# Fitting a minibinder to LolA

The surface this binder covers on LolA, the outer membrane lipoprotein carrier protein, is built from strands bordered by helices and loops, with nonpolar side chains lying among polar and charged ones. The binder has 64 residues in three helices. All structures and outcomes here are computed predictions, with no experimental measurement behind them.

Target sequence: MLIAVCFPTSAATELQDKIFSKAKETKSMTSVFIQKRQLSILPLPLISKGIFNYHHETGIVWETQEPIQSRIIISKEGIQTEDKFASTKTEGSSQLSEILLSLFSGDSVTLETYFSIRAKGDANQWNLLLKPKNNLMAAQVASISIKGRESVESLYIVESNGDYSNLEFSSSRINRLSDKF

Starting binder: DLYAFLRALGINNPALLEYWLKKLEKAVDDADDDDDFADVLKDFAKKFKEYYEDTKKRYEKMQQ

Folding the sequences together gives this model.
């Protein structure tokens, strides 16, 4: 009869640390994205496409190109949207911009303030499952699943009402801090 | 706030929702009134319009 040791393994924590350490080395990332949003009230997903840019010093730029043009800038100073409803305005959620930037900058400490994180796979093909820690966020977000290899390849967001969104990144160009340029 | 998070990812953008709402409403207008499919499209269009209006109101409230 085997006696199982009831101590949690460190393998998932070690994988998590490798994933976030690799993300910290990212100087910049440029990708094409496809976003699909499935609402329970519709039979088919809403699809958009565009260009994603991340730079470790300046933040994130989401540039939707199809079916309409819009631009969203996420920085340490907040979120700025450029569309017909809000052309140039800093939205006041520094907490939200902090979370989004932390996903790409590898700031696991900040992410773990808001989410429990579980890692699966290996350093070359990994999955992170984020679940909200506090009840206010948990009332709206059920989970965030992130898949990656060299960098983030997809985000899958499940809302507490059953709606979900998937963002897929492709044709990624990644520069590392350790690179000479 | 979930809606701010989704907007920041380009997921729940009111301009994008308005585009798709207009496309759905045109499909309803183009459909044959005798077609059961047209009734299904009308139901989707009604529900989606309510979703769009609610989303727009939430973002307007955030601007205040």

Each variant is made from the best design so far, called the current lead, and compared with it. Residues belong to the binder unless marked as the target's.

## 1. Positions 11 and 62

What comes of I to M at position 11 and M to L at position 62? Loop residue I11 touches target Q35, R37, S165 and L167, while M62 in helix 3 has no steady partner.

Prediction: The variant ranks higher and becomes the current lead. M11 reaches target I157, and its backbone hydrogen bond moves from target Q35 to R37. Flexible methionine may fit these strands better, though neither substitution is tested alone.

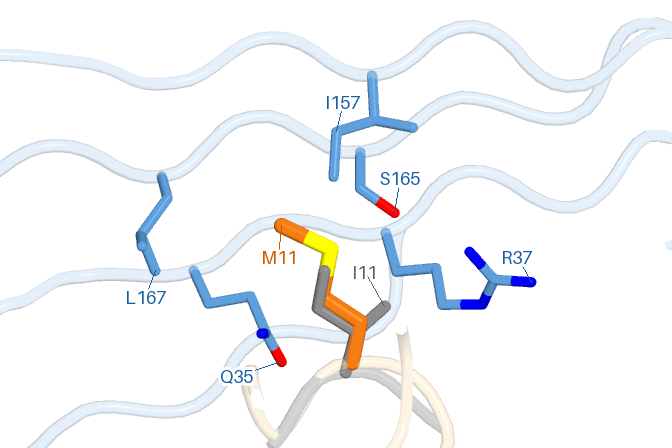
I to M at position 11, with the old side chain gray, the new one orange, and target Q35, R37, I157, S165 and L167 blue. Here and below, any dashes link polar atoms that lie close in one sampled model; only those that persist from model to model count as bonds in the text.

## 2. Positions 2, 7 and 9

How does helix 1 take L to H at position 2, R to L at position 7 and L to A at position 9? L2 touches target Q140, V141 and E159. R7 hydrogen-bonds to target T81 and pairs with target D83, while L9 lies against target W62 and L100.

Prediction: Predicted binding is stronger, and all three carry forward. H2 hydrogen-bonds to target E159, L7 meets target I72 and I79, and A9 still touches target L100. F5 gains target I99, V141 and I157, so added nonpolar contact may outweigh the lost salt bridge.

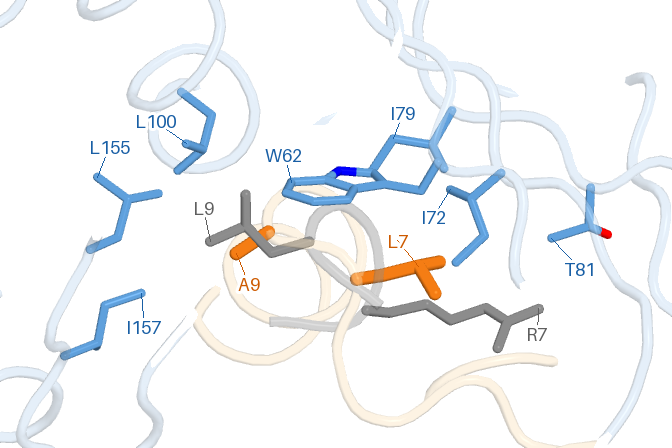
L to A at position 9 and R to L at position 7, near target W62, I72, I79 and L100.

## 3. Positions 2, 20 and 37

What about H to G at position 2, W to F at position 20 and F to D at position 37? H2 contacts target Q140 and E159, W20 in helix 2 covers target L46, I47 and P67, and F37 in helix 3 makes no lasting contact.

Prediction: A predicted gain makes this the current lead. G2 only grazes the target, F20 retains target L46 and P67, and D37 stays off the interface. M11 regains target S165, but the contacts do not clearly explain the gain.

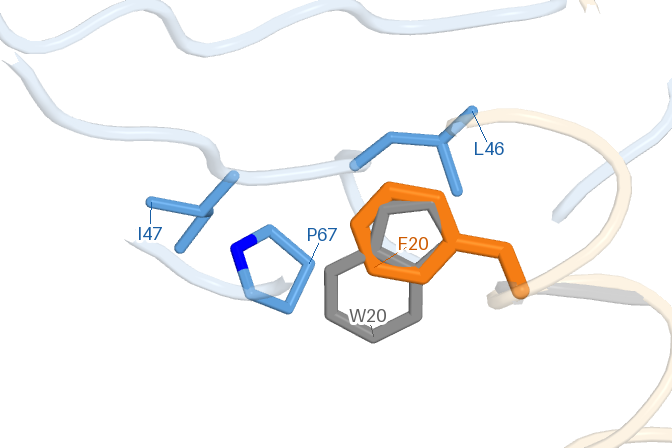
W to F at position 20, beside target L46, I47 and P67.

## 4. Positions 16 and 44

What follows from L to I at position 16 and F to Y at position 44? L16 in helix 2 touches target S48, P67 and I68, and F44 in helix 3 rests on target loop residues I41, L42 and P43.

Prediction: The ranking is essentially unchanged, and the current lead stays. I16 trades target S48 for T64, and Y44 keeps the same partners. Both substitutions plausibly preserve the nonpolar cover over these loops.

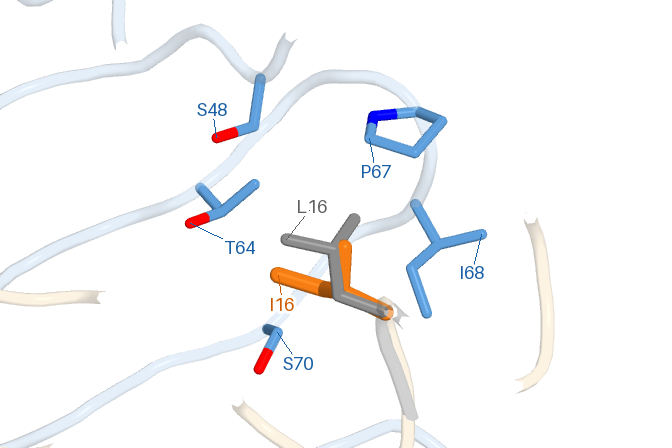
L to I at position 16, among target S48, T64, P67 and I68.

## 5. Positions 6, 15 and 19

How do L to H at position 6, A to L at position 15 and Y to W at position 19 fare? L6 touches target E159. In helix 2, A15 brushes target I68, and Y19 covers target P67 and I68.

Prediction: Together they rank far worse. H6 hydrogen-bonds to target E159, L15 makes only faint contact, and W19 keeps the tyrosine's partners. F5, A8 and A9 lose contacts with a target helix, suggesting that helix 1 sits less snugly.

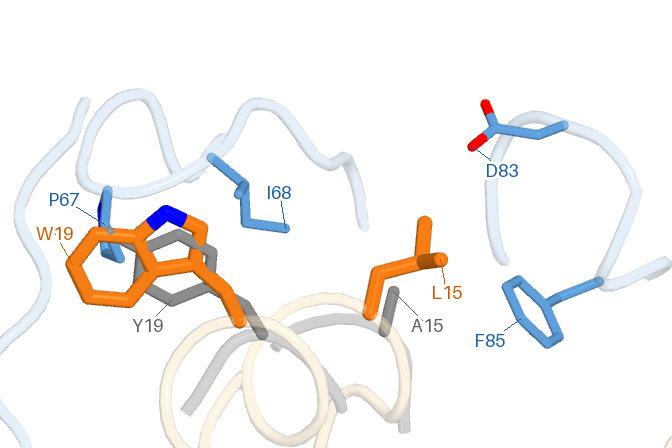
A to L at position 15 and Y to W at position 19, with target P67, I68, D83 and F85.

## 6. Positions 1, 16 and 44

What if D to S at position 1 joins L to I at position 16 and F to Y at position 44? Terminal D1 skims target L96, while L16 and F44 cover the target loops around P67 and I41, respectively.

Prediction: The predicted loss is large. S1 brushes target Q140, and L7 leaves target I72 and I79. Only position 1 separates this from variant 4, which implicates serine in this combination, although its own faint contact does not explain why.

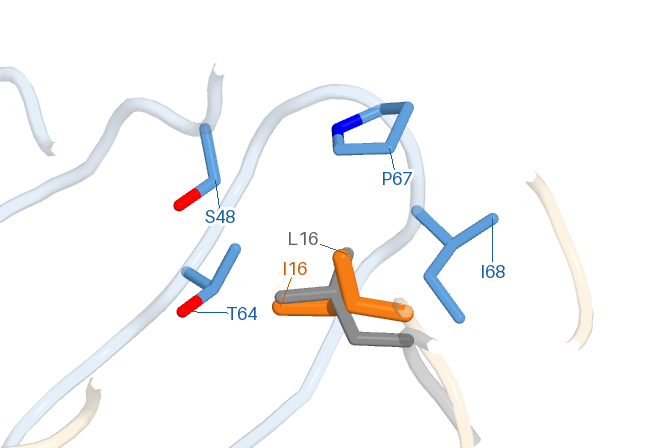
L to I at position 16, with target S48, T64, P67 and I68.

## 7. Positions 1, 44 and 47

What results from D to S at position 1, F to Y at position 44 and K to A at position 47? D1 lightly touches target L96, while F44 and K47 share target I41.

Prediction: Predicted binding is far weaker. The binder cannot be placed reliably, so there are no new contacts to interpret. S1 may contribute, given variant 6.

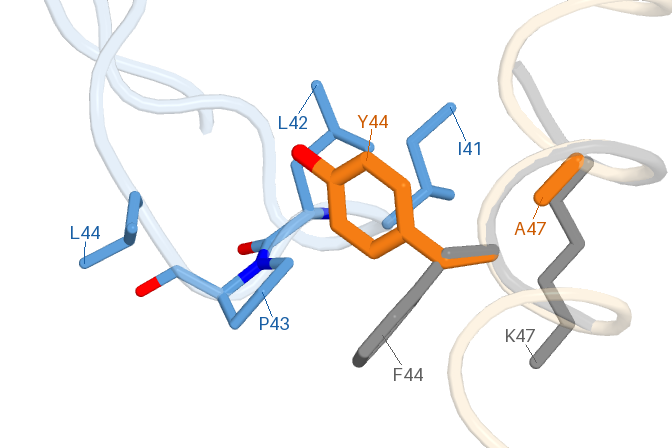
F to Y at position 44 and K to A at position 47, laid onto the earlier pose beside target I41, L42 and P43.

## 8. Positions 5, 44 and 48

What happens with F to I at position 5, F to Y at position 44 and F to Q at position 48? F5 sits among target L96, I99, L100, V141, I144 and I157. F44 touches target I41, L42 and P43, and F48 covers target L39, I41, L42 and L46.

Prediction: This variant ranks far lower, with no dependable binding arrangement. Smaller isoleucine may underfill the nonpolar pocket, and polar glutamine probably suits the greasy loop poorly.

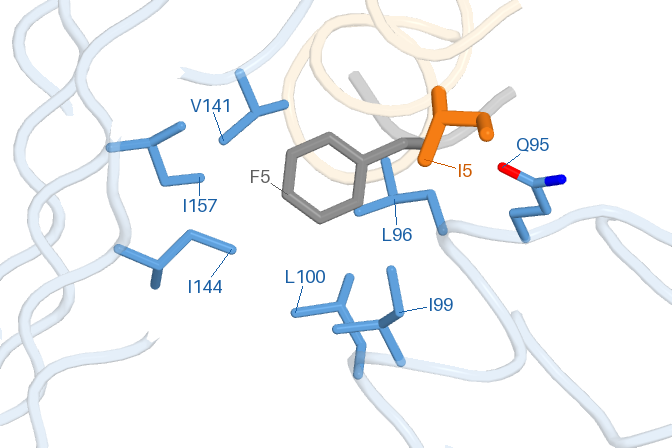
F to I at position 5, with target L96, I99, L100, V141, I144 and I157.

## 9. Positions 6 and 8

How does the interface respond to L to R at position 6 and A to V at position 8? L6 meets target E159. A8 touches target I74 and S97, and its backbone hydrogen-bonds to target W62.

Prediction: A large predicted loss follows. R6 forms a salt bridge with target E159 but approaches positively charged target R37. V8 meets target L96 and L100, while F5 loses target I99 and L100. Repulsion, crowding by valine, or both could be responsible.

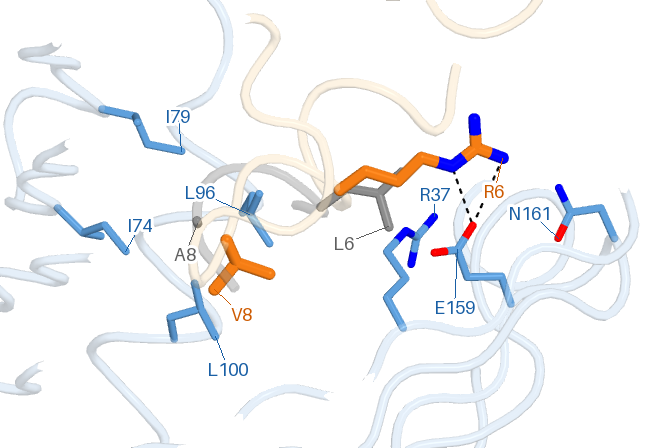
A to V at position 8 and L to R at position 6, near target R37, L96, L100 and E159.

## 10. Positions 8, 48 and 58

What of A to Y at position 8, F to V at position 48 and R to T at position 58? A8 lies by target W62, I74 and S97, F48 covers the target's I41 loop, and R58 in helix 3 grazes target Q140.

Prediction: The design ranks far worse, and its placement is uncertain. Tyrosine may be too bulky for the alanine site, and valine too short to span the loop.

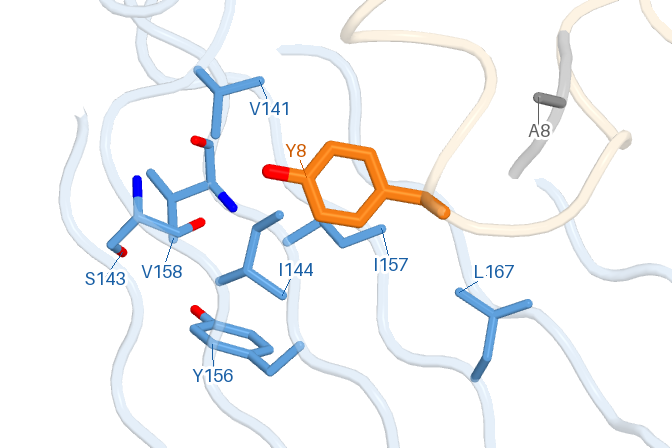
A to Y at position 8, laid onto the earlier pose with target V141, I144, I157 and L167.

## 11. Positions 31 and 47

Where do A to I at position 31 and K to A at position 47 leave the design? Loop residue A31 has no steady target contact, and K47 leans on target I41.

Prediction: Predicted binding is much weaker. A47 still touches target I41 and I31 gains no partner, yet A8 loses its hydrogen bond to target W62. Contacts at the substituted positions leave the loss unexplained.

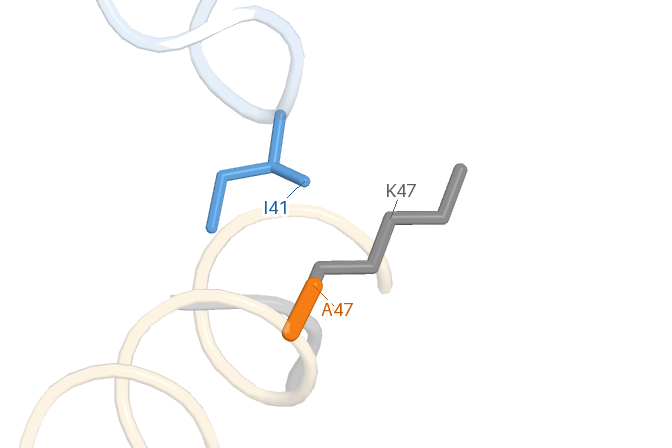
K to A at position 47, beside target I41.

## 12. Positions 16, 59 and 62

What is the effect of L to E at position 16, Y to A at position 59 and L to V at position 62? L16 touches target S48, P67 and I68. In helix 3, Y59 hydrogen-bonds to target T81 and T88, and L62 meets target T90.

Prediction: The combination ranks far lower. The binder shifts, and E16 forms a salt bridge with target R37 and hydrogen bonds with target S48 and T64. A59 loses contact, while V62 keeps target T90. The new bonds may not repay the cost of burying a charge and removing the tyrosine.

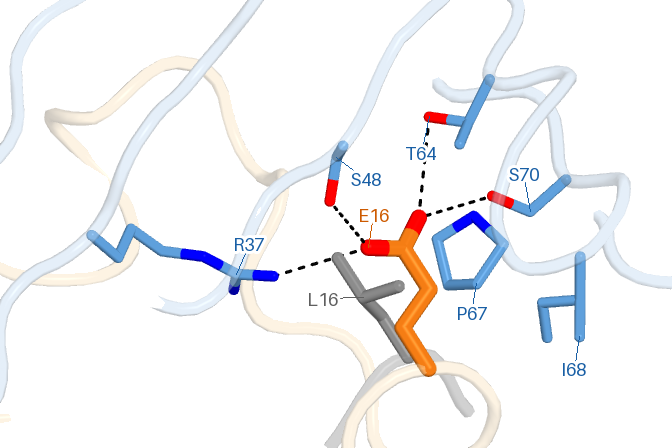
L to E at position 16, among target R37, S48, T64 and I68.

## 13. Positions 6, 13 and 62

How about L to Y at position 6, N to Y at position 13 and L to H at position 62? L6 touches target E159, loop residue N13 hydrogen-bonds to target S70, and L62 rests on target T90.

Prediction: They bring a large predicted loss. Y6 adds target R37, Y13 touches target S70 without the hydrogen bond, and H62 merely brushes target E91. The binder moves and A8 loses its bond to target W62, perhaps because the rings need more room.

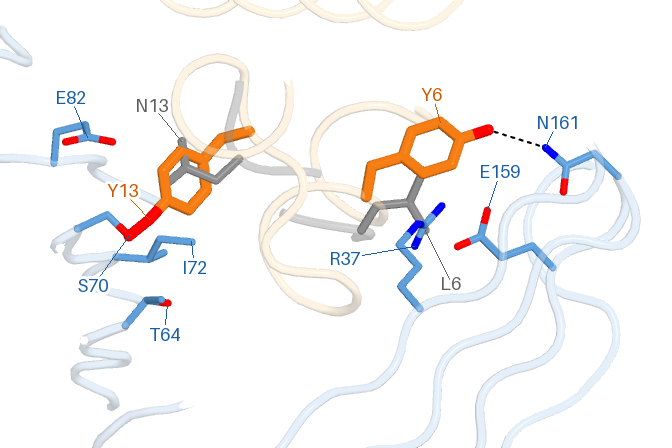
N to Y at position 13 and L to Y at position 6, near target R37, S70, I72 and E159.

## 14. Positions 6, 48 and 51

What do L to R at position 6, F to S at position 48 and Y to R at position 51 do? L6 contacts target E159. F48 and Y51 share target L39 and I41, and Y51 hydrogen-bonds to target R37.

Prediction: The variant ranks far worse, and no reliable complex emerges. Plausible causes are the loss of aromatic cover and the added positive charge near target R37.

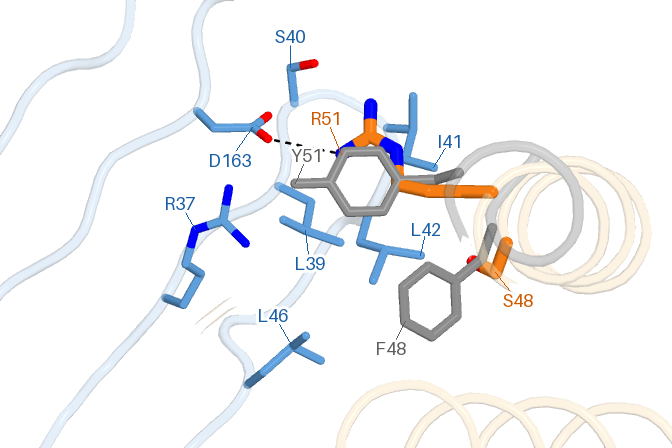
Y to R at position 51 and F to S at position 48, with target R37, L39, I41 and L42.

## 15. Positions 48 and 59

How does helix 3 take F to K at position 48 and Y to D at position 59? F48 covers target L39, I41, L42 and L46, while Y59 bonds to target T81 and T88.

Prediction: Predicted binding is far weaker, with the binder's position unresolved. Lysine's charge probably suits the nonpolar patch poorly, and aspartate may be too short to reach the threonines.

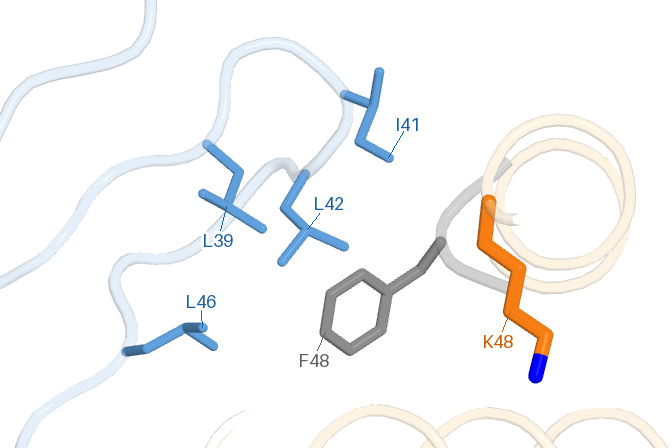
F to K at position 48, beside target L39, I41, L42 and L46.

## What does LolA want from a binder?

Variant 3 is the best overall and ranks far higher than the start. It carries G2, L7, A9, M11, F20, D37 and L62.

Final binder: DGYAFLLAAGMNNPALLEYFLKKLEKAVDDADDDDDDADVLKDFAKKFKEYYEDTKKRYEKLQQ

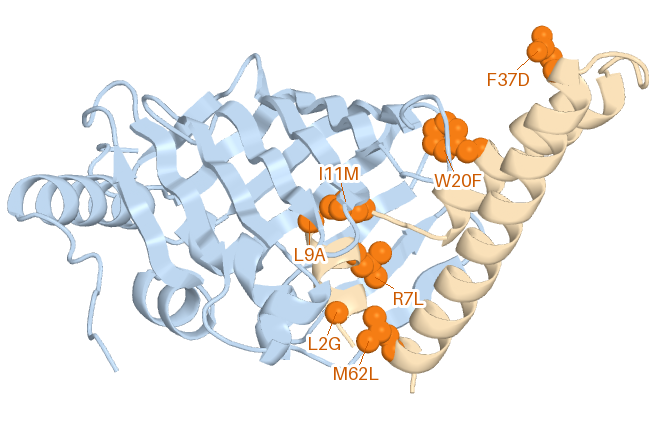
The final complex, with the target pale blue, the binder pale orange and side chains that differ from the start as orange spheres.

The predictions favor a close nonpolar fit along helix 1: aromatic F5 in its pocket, L7 against target I72 and I79, and small residues at positions 8 and 9. They favor flexible M11 on the strands, and nonpolar or aromatic side chains at positions 16, 19, 20, 44 and 48 over the target's loops. Conservative substitutions at 16 and 44 are tolerated as a pair. N13, Y51 and Y59 supply hydrogen bonds, and D1 appears worth keeping.

The predictions disfavor variants that enlarge position 8, replace F48 with a smaller or polar residue, or put charge at positions 6 or 16, even when a salt bridge forms. These substitutions all come in combinations, so their individual effects remain inferences.